The starting design is an antibody Fv, made of heavy-chain (HC) and light-chain (LC) variable domains, modelled against the strands and adjoining loops of a polyketide cyclase from Paracoccaceae.

Target: MRQRPHCNNHVTPDAKDAKMIALPPAIVTYFAATHDAARHSFDTCFAPSAVVQDEARTHRGLAEIKAWHIAANAPVSAVVPLALREKAGRSIVTAKVSGSFKGSPATLDFSFAMDAGLITELEIT

Starting design: VH: QITLKESGPTLVKPTQTLTLTCTVSGFSLGFYHVHWIRQPPGKALEWLGVIYVAGKKEYNAAFMSRLTITKDNSKNQVVLTMNNMDPVDTATYYCARPGRGRFHLDYWGQGTLVTVSS VL: DIQMTQSPSSLSASVGDRVTITCKASQDIDDDLAWYQQKPGKAPKLLIYDASTRATGVPDRFSGSGYGTDFTFTISSLQPEDIATYFCQQYLEYPWTFGQGTKLEIK

The two are predicted to dock like this:
Amino acid sequence: MRQRPHCNNHVTPDAKDAKMIALPPAIVTYFAATHDAARHSFDTCFAPSAVVQDEARTHRGLAEIKAWHIAANAPVSAVVPLALREKAGRSIVTAKVSGSFKGSPATLDFSFAMDAGLITELEIT
Amino acid sequence: QITLKESGPTLVKPTQTLTLTCTVSGFSLGFYHVHWIRQPPGKALEWLGVIYVAGKKEYNAAFMSRLTITKDNSKNQVVLTMNNMDPVDTATYYCARPGRGRFHLDYWGQGTLVTVSS
Amino acid sequence: DIQMTQSPSSLSASVGDRVTITCKASQDIDDDLAWYQQKPGKAPKLLIYDASTRATGVPDRFSGSGYGTDFTFTISSLQPEDIATYFCQQYLEYPWTFGQGTKLEIK
């Protein structure tokens, strides 16, 4: 069993500690929502007037976003964040999405706009 | 056909407020962000700011104290307001749009020259 | 702010010549760089994005390359209609910033 240094400012990471993706809390809540059948957690991570754009469709406000995610996530078995990139005021998460849908596994970009710690916009490409 | 067109005054006196309207056609402001950029005569382009689909704005810090961007999706209009104009603000003002999920600016308005002079 | 430095500031060349323009970013911008063409009295027209990808409808004589801080834009065989000013732009972080431009003239 390997022990992490408890008193050291200089820590040598374990080789299995490959780069951990540190995501903003609202984005963590977004990706965790598959454990919440009614997507109640979206009340805490999306702004009330937020917009989701996916597959050339736009979903506005919490009720539409919840309905969209329940349907879009139904064939999904796993979502693994691979990278986070901050670009032009957006947090862009590249994630591997696996499931029963055609073209699985897919690598998708989740582009989040945030305000006051809440997601105001999500574009998936 | 996708178009953006800037309209507003061509002459503004120092200290006055500039208001420019970008009228869009061929796409919805519910699906695309819109940026404002200006070009002083003979100089580089200067990015002013953006309004996102959901209404969030980002401003260039150099102009932030006197710049406001708003929109009305039902009117297909994005409005730039810049307070306390100065002769150095003389420029051609453009609105521009990226593709969905993209950052590079595919479509530009023709621009409108605003002269700030006594 | 990320500064974009273009060279040369102006260039004169003959039809059929290979033309090369460079752009340097003051910090690493990955491939988040665009090239625009601007003719007198007109808005910029996007030619190249993501450093090397041609925009739709742009002739293949226009190309771009680079990653990080050093970028190159090339016209492989200059045409009369290519007389314009060419700008680079970074879009990694706000404020988005543009090069000063390169004015291209035909001899």

Every structure and binding outcome here is computed, and none is measured. Numbering runs sequentially along each chain, with binder residues marked HC or LC.

The HC meets the strands around target Gln53, Arg60, Glu121 and Glu123, largely through backbone hydrogen bonds, while HC Phe103 rests against target Lys87, Ala88, Arg90 and Ile92. LC Asp30 and Asp32 form salt bridges in the basic patch of target Arg85 and Lys87, and the third LC binding loop gathers around target Lys87 and Ala88. Each design is compared with the parent sequence, meaning the best one so far.

## HC Phe103Tyr and LC Tyr91Leu

Suppose we are considering a design with HC Phe103Tyr and LC Tyr91Leu. Does it bind better or worse than the start?

Prediction: Far worse; binding drops sharply. In the parent sequence, both aromatic rings lie against target Lys87. The edited antibody cannot be placed reliably on the target, so there are no new contacts to explain the loss, and neither edit can be singled out.

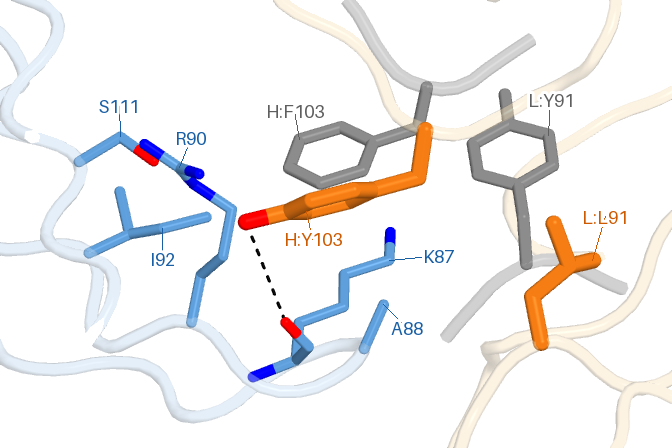
HC Phe103Tyr and LC Tyr91Leu, with old side chains gray, new ones orange, and target Lys87, Ala88, Arg90, Ile92 and Ser111 blue. Only one of the repeated predictions is pictured each time, with dashes for its possible hydrogen bonds; the discussion ignores those that don't recur across predictions.

## LC Tyr91Asp

Could LC Tyr91Asp weaken the interaction?

Prediction: Unlikely; it should strengthen it greatly. Where the tyrosine only leans on target Lys87, the aspartate forms a salt bridge with it. A second carboxylate, alongside LC Asp32, probably suits this positive charge better than a ring does. This design becomes the parent sequence.

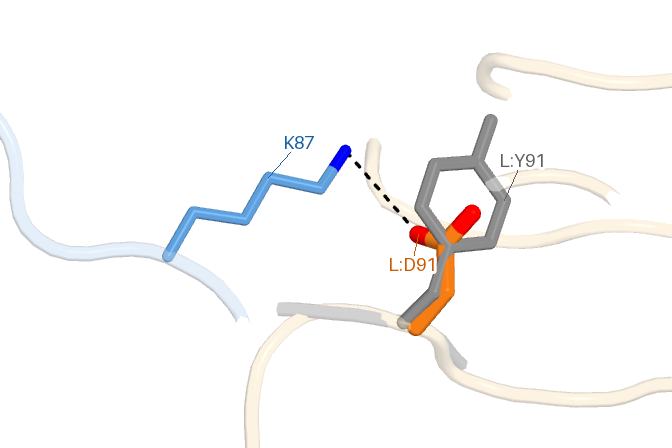
LC Tyr91Asp beside target Lys87.

## HC Phe31Asp and LC Trp96Tyr

Will the target be bound less tightly after HC Phe31Asp and LC Trp96Tyr?

Prediction: No, more tightly. HC Asp31 keeps the backbone hydrogen bond to target Gln53, trades packing against target Thr58 for a hydrogen bond, and adds a salt bridge to target Arg60. LC Tyr96 covers target Ala88 as the tryptophan does. Elsewhere, HC Tyr52 gains contact with target Glu121, and HC Arg100 a hydrogen bond to target Thr58. The new charge pair is a plausible cause, though the edits are not tested apart. Both carry forward.

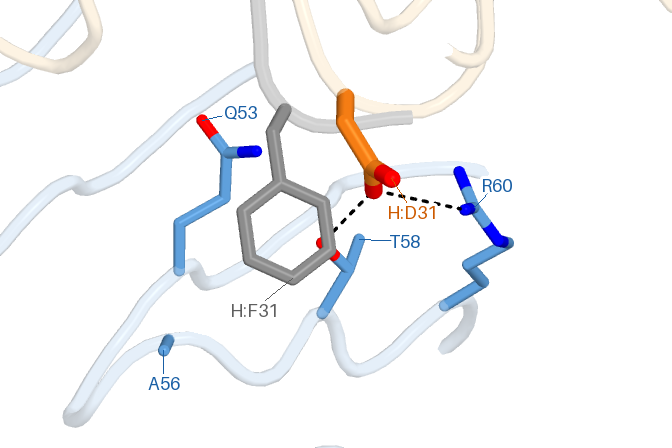
HC Phe31Asp with target Gln53, Ala56, Thr58 and Arg60.

## LC Tyr94Arg

If we order LC Tyr94Arg, should we expect better or worse binding than the parent sequence gives?

Prediction: Worse; binding drops. The tyrosine lies over target Ala88 and Gly89 and hydrogen-bonds to that alanine's backbone. Arginine finds no lasting partner, and the antibody sits differently. A flat ring probably fits this small-residue loop better than a flexible, positive side chain.

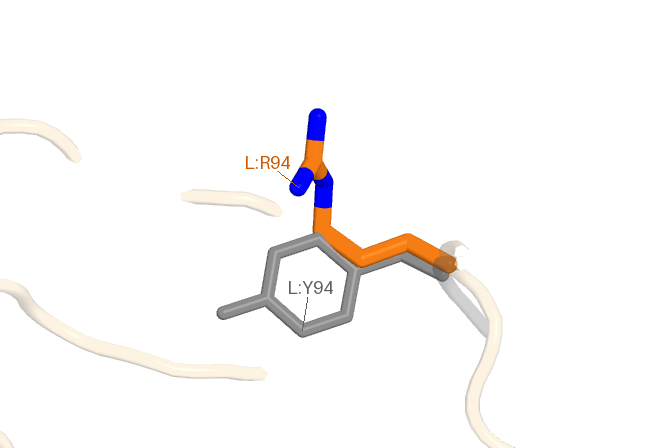
LC Tyr94Arg, with the old binder overlaid on the new pose.

## HC Asp31Glu and LC Asp32Pro

Could HC Asp31Glu with LC Asp32Pro weaken the interaction?

Prediction: Yes, it likely weakens it severely. In the parent sequence, HC Asp31 pairs with target Arg60, and LC Asp32 with target Arg2, Arg85 and Lys87. No dependable arrangement emerges for the edited complex. Proline removes a charge and constrains the backbone, making it the likelier cause, but the longer glutamate may contribute.

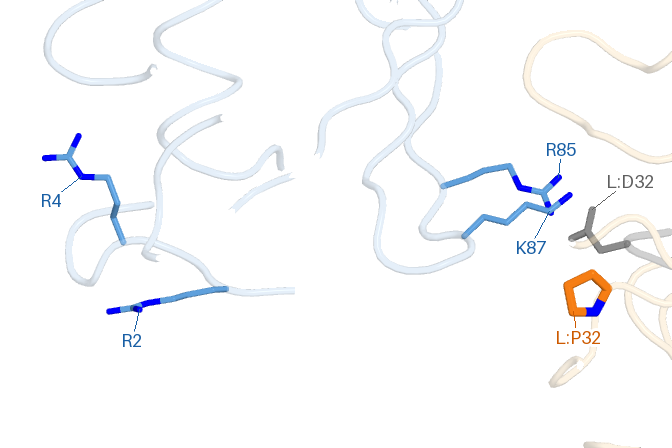
LC Asp32Pro with target Arg2, Arg4, Arg85 and Lys87.

## LC Asp31Gln

Will the target be held less tightly after LC Asp31Gln?

Prediction: No, about equally tightly. The aspartate only grazes target Arg2 and Gln3, and glutamine makes no consistent contact. This peripheral charge seems to contribute little. The parent sequence stays as it is.

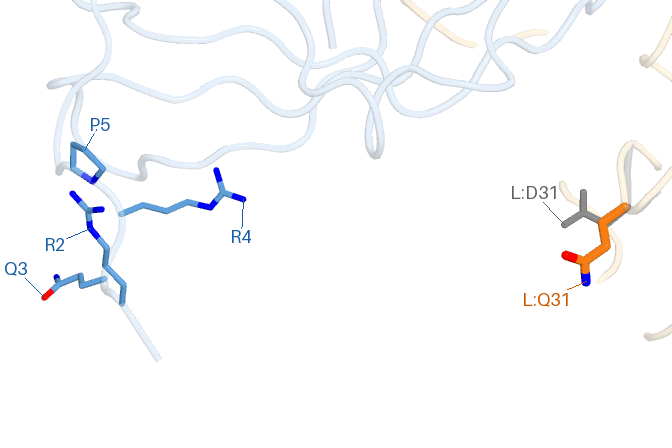
LC Asp31Gln near target Arg2, Gln3, Arg4 and Pro5.

## HC Tyr52Asn and LC Tyr94Phe

Does a design with HC Tyr52Asn and LC Tyr94Phe bind better or worse than the parent sequence?

Prediction: Neither; it is about the same. Both tyrosines give up hydrogen bonds to the backbone of target Ala88, and HC Ala54 loses contact with target Val51. However, HC Asn52 stays against target Glu121 and adds a hydrogen bond to it, while LC Phe94 keeps a ring on target Ala88. Either the hydroxyls matter little or gains offset losses. Neither edit is kept.

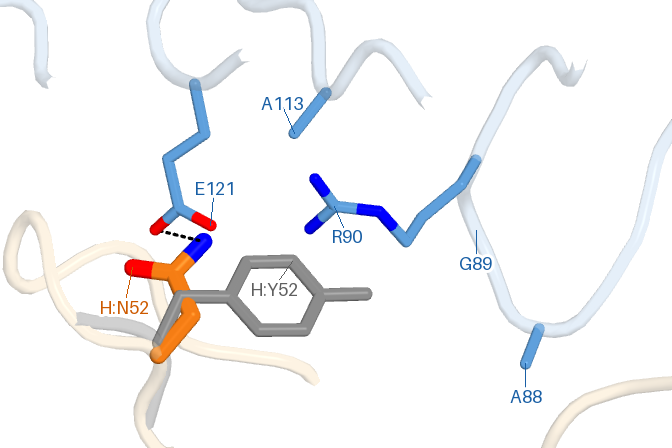
HC Tyr52Asn with target Ala88, Gly89, Arg90, Ala113 and Glu121.

## LC Asp32Glu

Might LC Asp32Glu weaken the interaction?

Prediction: Yes, it likely does. Glutamate keeps the salt bridges to target Arg85 and Lys87 but loses the one to target Arg2, and HC Arg100 loses its hydrogen bond to target Thr58. Since the charge is unchanged, the extra methylene probably places the carboxylate less well.

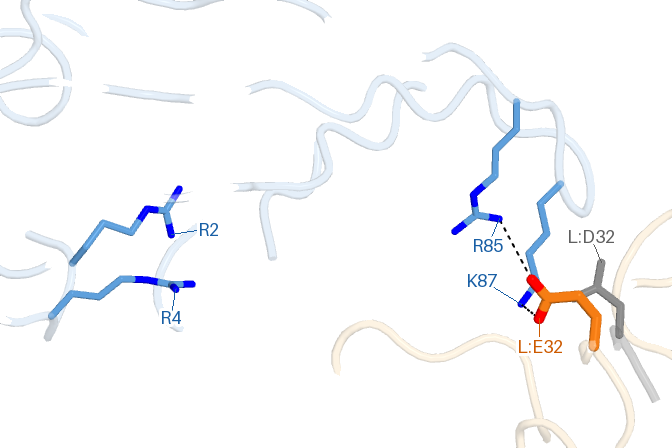
LC Asp32Glu among target Arg2, Arg4, Arg85 and Lys87.

## HC Arg100His and LC Asp91Ser

Will binding be looser after HC Arg100His and LC Asp91Ser?

Prediction: Yes, looser. HC His100 hydrogen-bonds to target Gln53, replacing the arginine's contacts with target Ala56 and Thr58. LC Ser91 merely brushes target Lys87 and Ala88, with no salt bridge. Losing that charge pair would fit the earlier gain from LC Tyr91Asp, although the histidine's share is unknown.

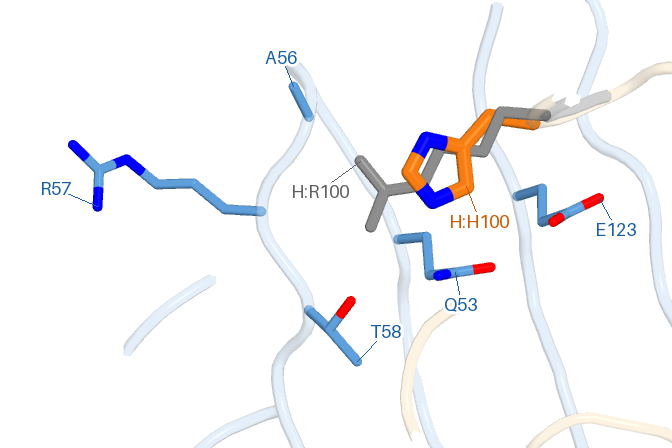
HC Arg100His with target Gln53, Ala56, Arg57, Thr58 and Glu123.

## LC Asp30Glu

Say we order LC Asp30Glu. Does it bind better or worse than the parent sequence?

Prediction: Neither; binding is similar. In this parent sequence, LC Asp30 has no stable partner, and glutamate only just reaches target Arg85. HC Arg100 picks up contact with target Gln53, without evident benefit. The aspartate stays.

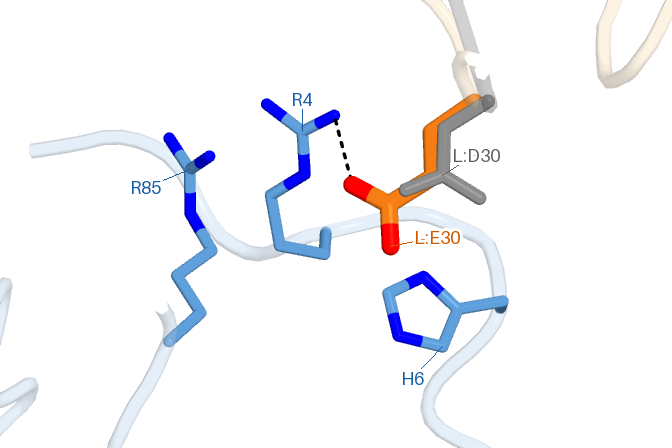
LC Asp30Glu near target Arg4, His6 and Arg85.

## HC His33Arg and LC Asp31Asn

Could HC His33Arg with LC Asp31Asn weaken the interaction?

Prediction: Unlikely; it should strengthen it. HC His33 skims target Arg90 and Glu121, whereas HC Arg33 puts a positive charge near target Arg90, normally an unfavorable arrangement. LC Asn31 gives up faint contacts with target Arg2 and Gln3. HC Tyr52 gains packing against target Ala113 but loses its hydrogen bond to target Ala88, as HC Arg100 does with target Thr58. These contacts do not explain the gain, and neither edit can take the credit alone. Both enter the parent sequence.

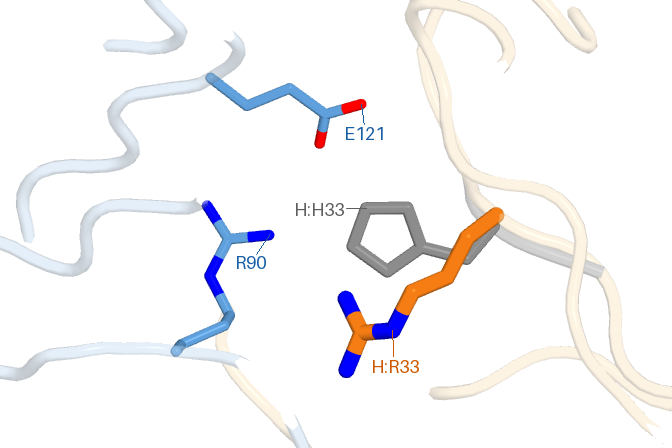
HC His33Arg with target Arg90 and Glu121.

## LC Asp32Glu and LC Asp50Gln

Will the target be bound less tightly after LC Asp32Glu and LC Asp50Gln?

Prediction: Yes, less tightly. LC Glu32 retains the salt bridges to target Arg85 and Lys87, while LC Gln50 loses a marginal contact with that lysine. So small a change in contacts explains little. The result agrees with LC Asp32Glu alone, and removing a negative charge near the basic patch may also cost something.

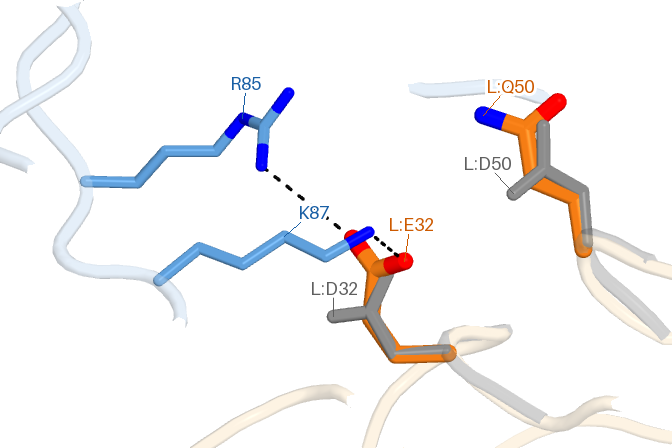
LC Asp32Glu and LC Asp50Gln with target Arg85 and Lys87, the old binder overlaid on the new pose.

## HC Gly30Tyr and HC Ala54Arg

Would a design with HC Gly30Tyr and HC Ala54Arg bind better or worse than the parent sequence?

Prediction: Worse; binding falls. HC Gly30 and Ala54 hydrogen-bond through their backbones to target Arg60 and Glu121, respectively. After the edits, the antibody docks differently: HC Tyr30 meets target Gly103, Ala106 and Thr107, and HC Arg54 forms salt bridges with target Asp54 and Glu55. One or both larger side chains may not fit the original arrangement, and the new contacts apparently do not compensate.

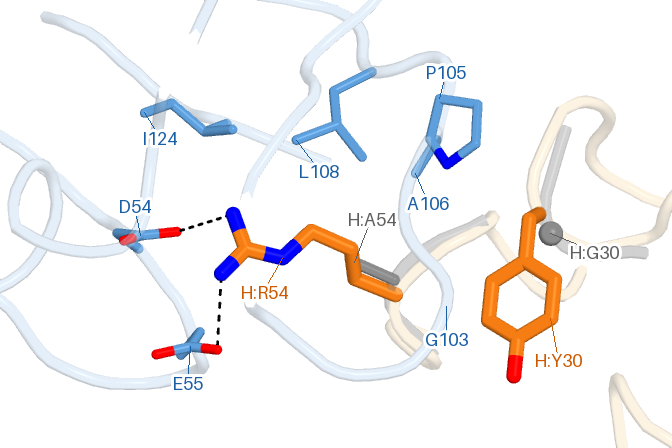
HC Ala54Arg and HC Gly30Tyr with target Asp54, Glu55, Gly103, Ala106 and Leu108, the old binder overlaid on the new pose.

## HC Tyr52Phe

Could HC Tyr52Phe weaken the interaction?

Prediction: Unlikely; it should stay similar. Either ring rests against target Ala113 and Glu121. The hydroxyl makes no hydrogen bond to the target in this parent sequence, which probably explains why it is dispensable. The tyrosine stays.

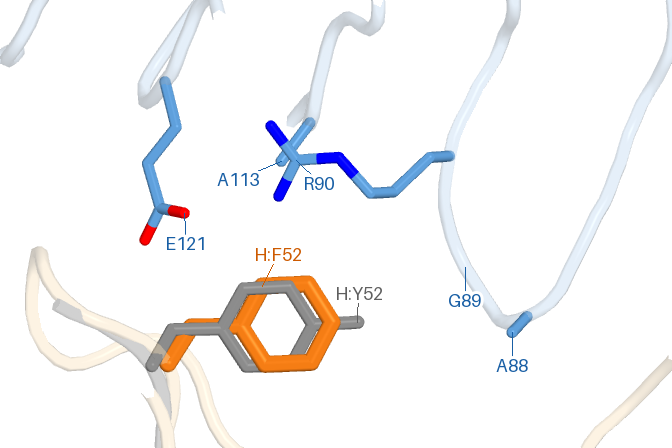
HC Tyr52Phe with target Ala88, Gly89, Arg90, Ala113 and Glu121.

## What the predictions favor

The best design combines HC Phe31Asp and His33Arg with LC Asp31Asn, Tyr91Asp and Trp96Tyr. It is predicted to bind far better than the start, with a confidently modelled interface.

Best design: VH: QITLKESGPTLVKPTQTLTLTCTVSGFSLGDYRVHWIRQPPGKALEWLGVIYVAGKKEYNAAFMSRLTITKDNSKNQVVLTMNNMDPVDTATYYCARPGRGRFHLDYWGQGTLVTVSS VL: DIQMTQSPSSLSASVGDRVTITCKASQDIDNDLAWYQQKPGKAPKLLIYDASTRATGVPDRFSGSGYGTDFTFTISSLQPEDIATYFCQQDLEYPYTFGQGTKLEIK

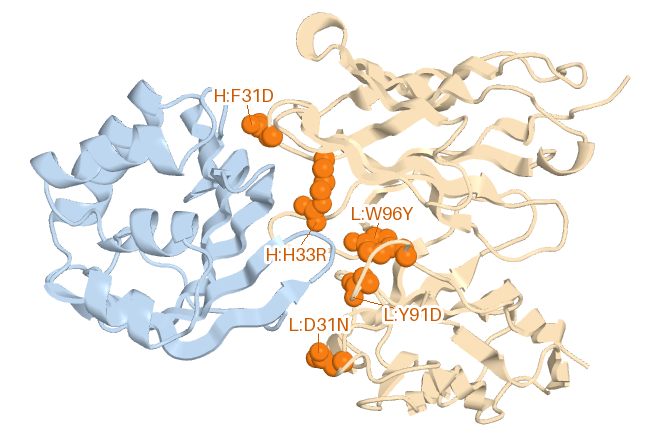
The whole complex, with the target pale blue, the binder pale orange and side chains that differ from the start as orange spheres.

The predictions most clearly favor short acidic side chains facing the target's basic patch: LC Asp91 against target Lys87, and LC Asp32 against target Arg85 and Lys87. HC Asp31 against target Arg60 follows the same logic, though its support comes from paired edits.

Around target Ala88, the favored designs keep aromatic rings at HC 103, LC 94 and LC 96. They also keep small residues at HC 30 and HC 54, whose backbones, with those of HC Val53 and Gly101, hydrogen-bond to the target's strands. HC 52, LC 30 and LC 31 tolerate the substitutions tried, while the role of HC Arg33 remains unexplained.

The predictions argue against lengthening LC Asp32 or placing arginine at LC 94. With less certainty, because those edits come in pairs, they also disfavor removing the charge at LC 32 or LC 91, adding a hydroxyl to HC Phe103, and putting bulky side chains at HC 30 and HC 54.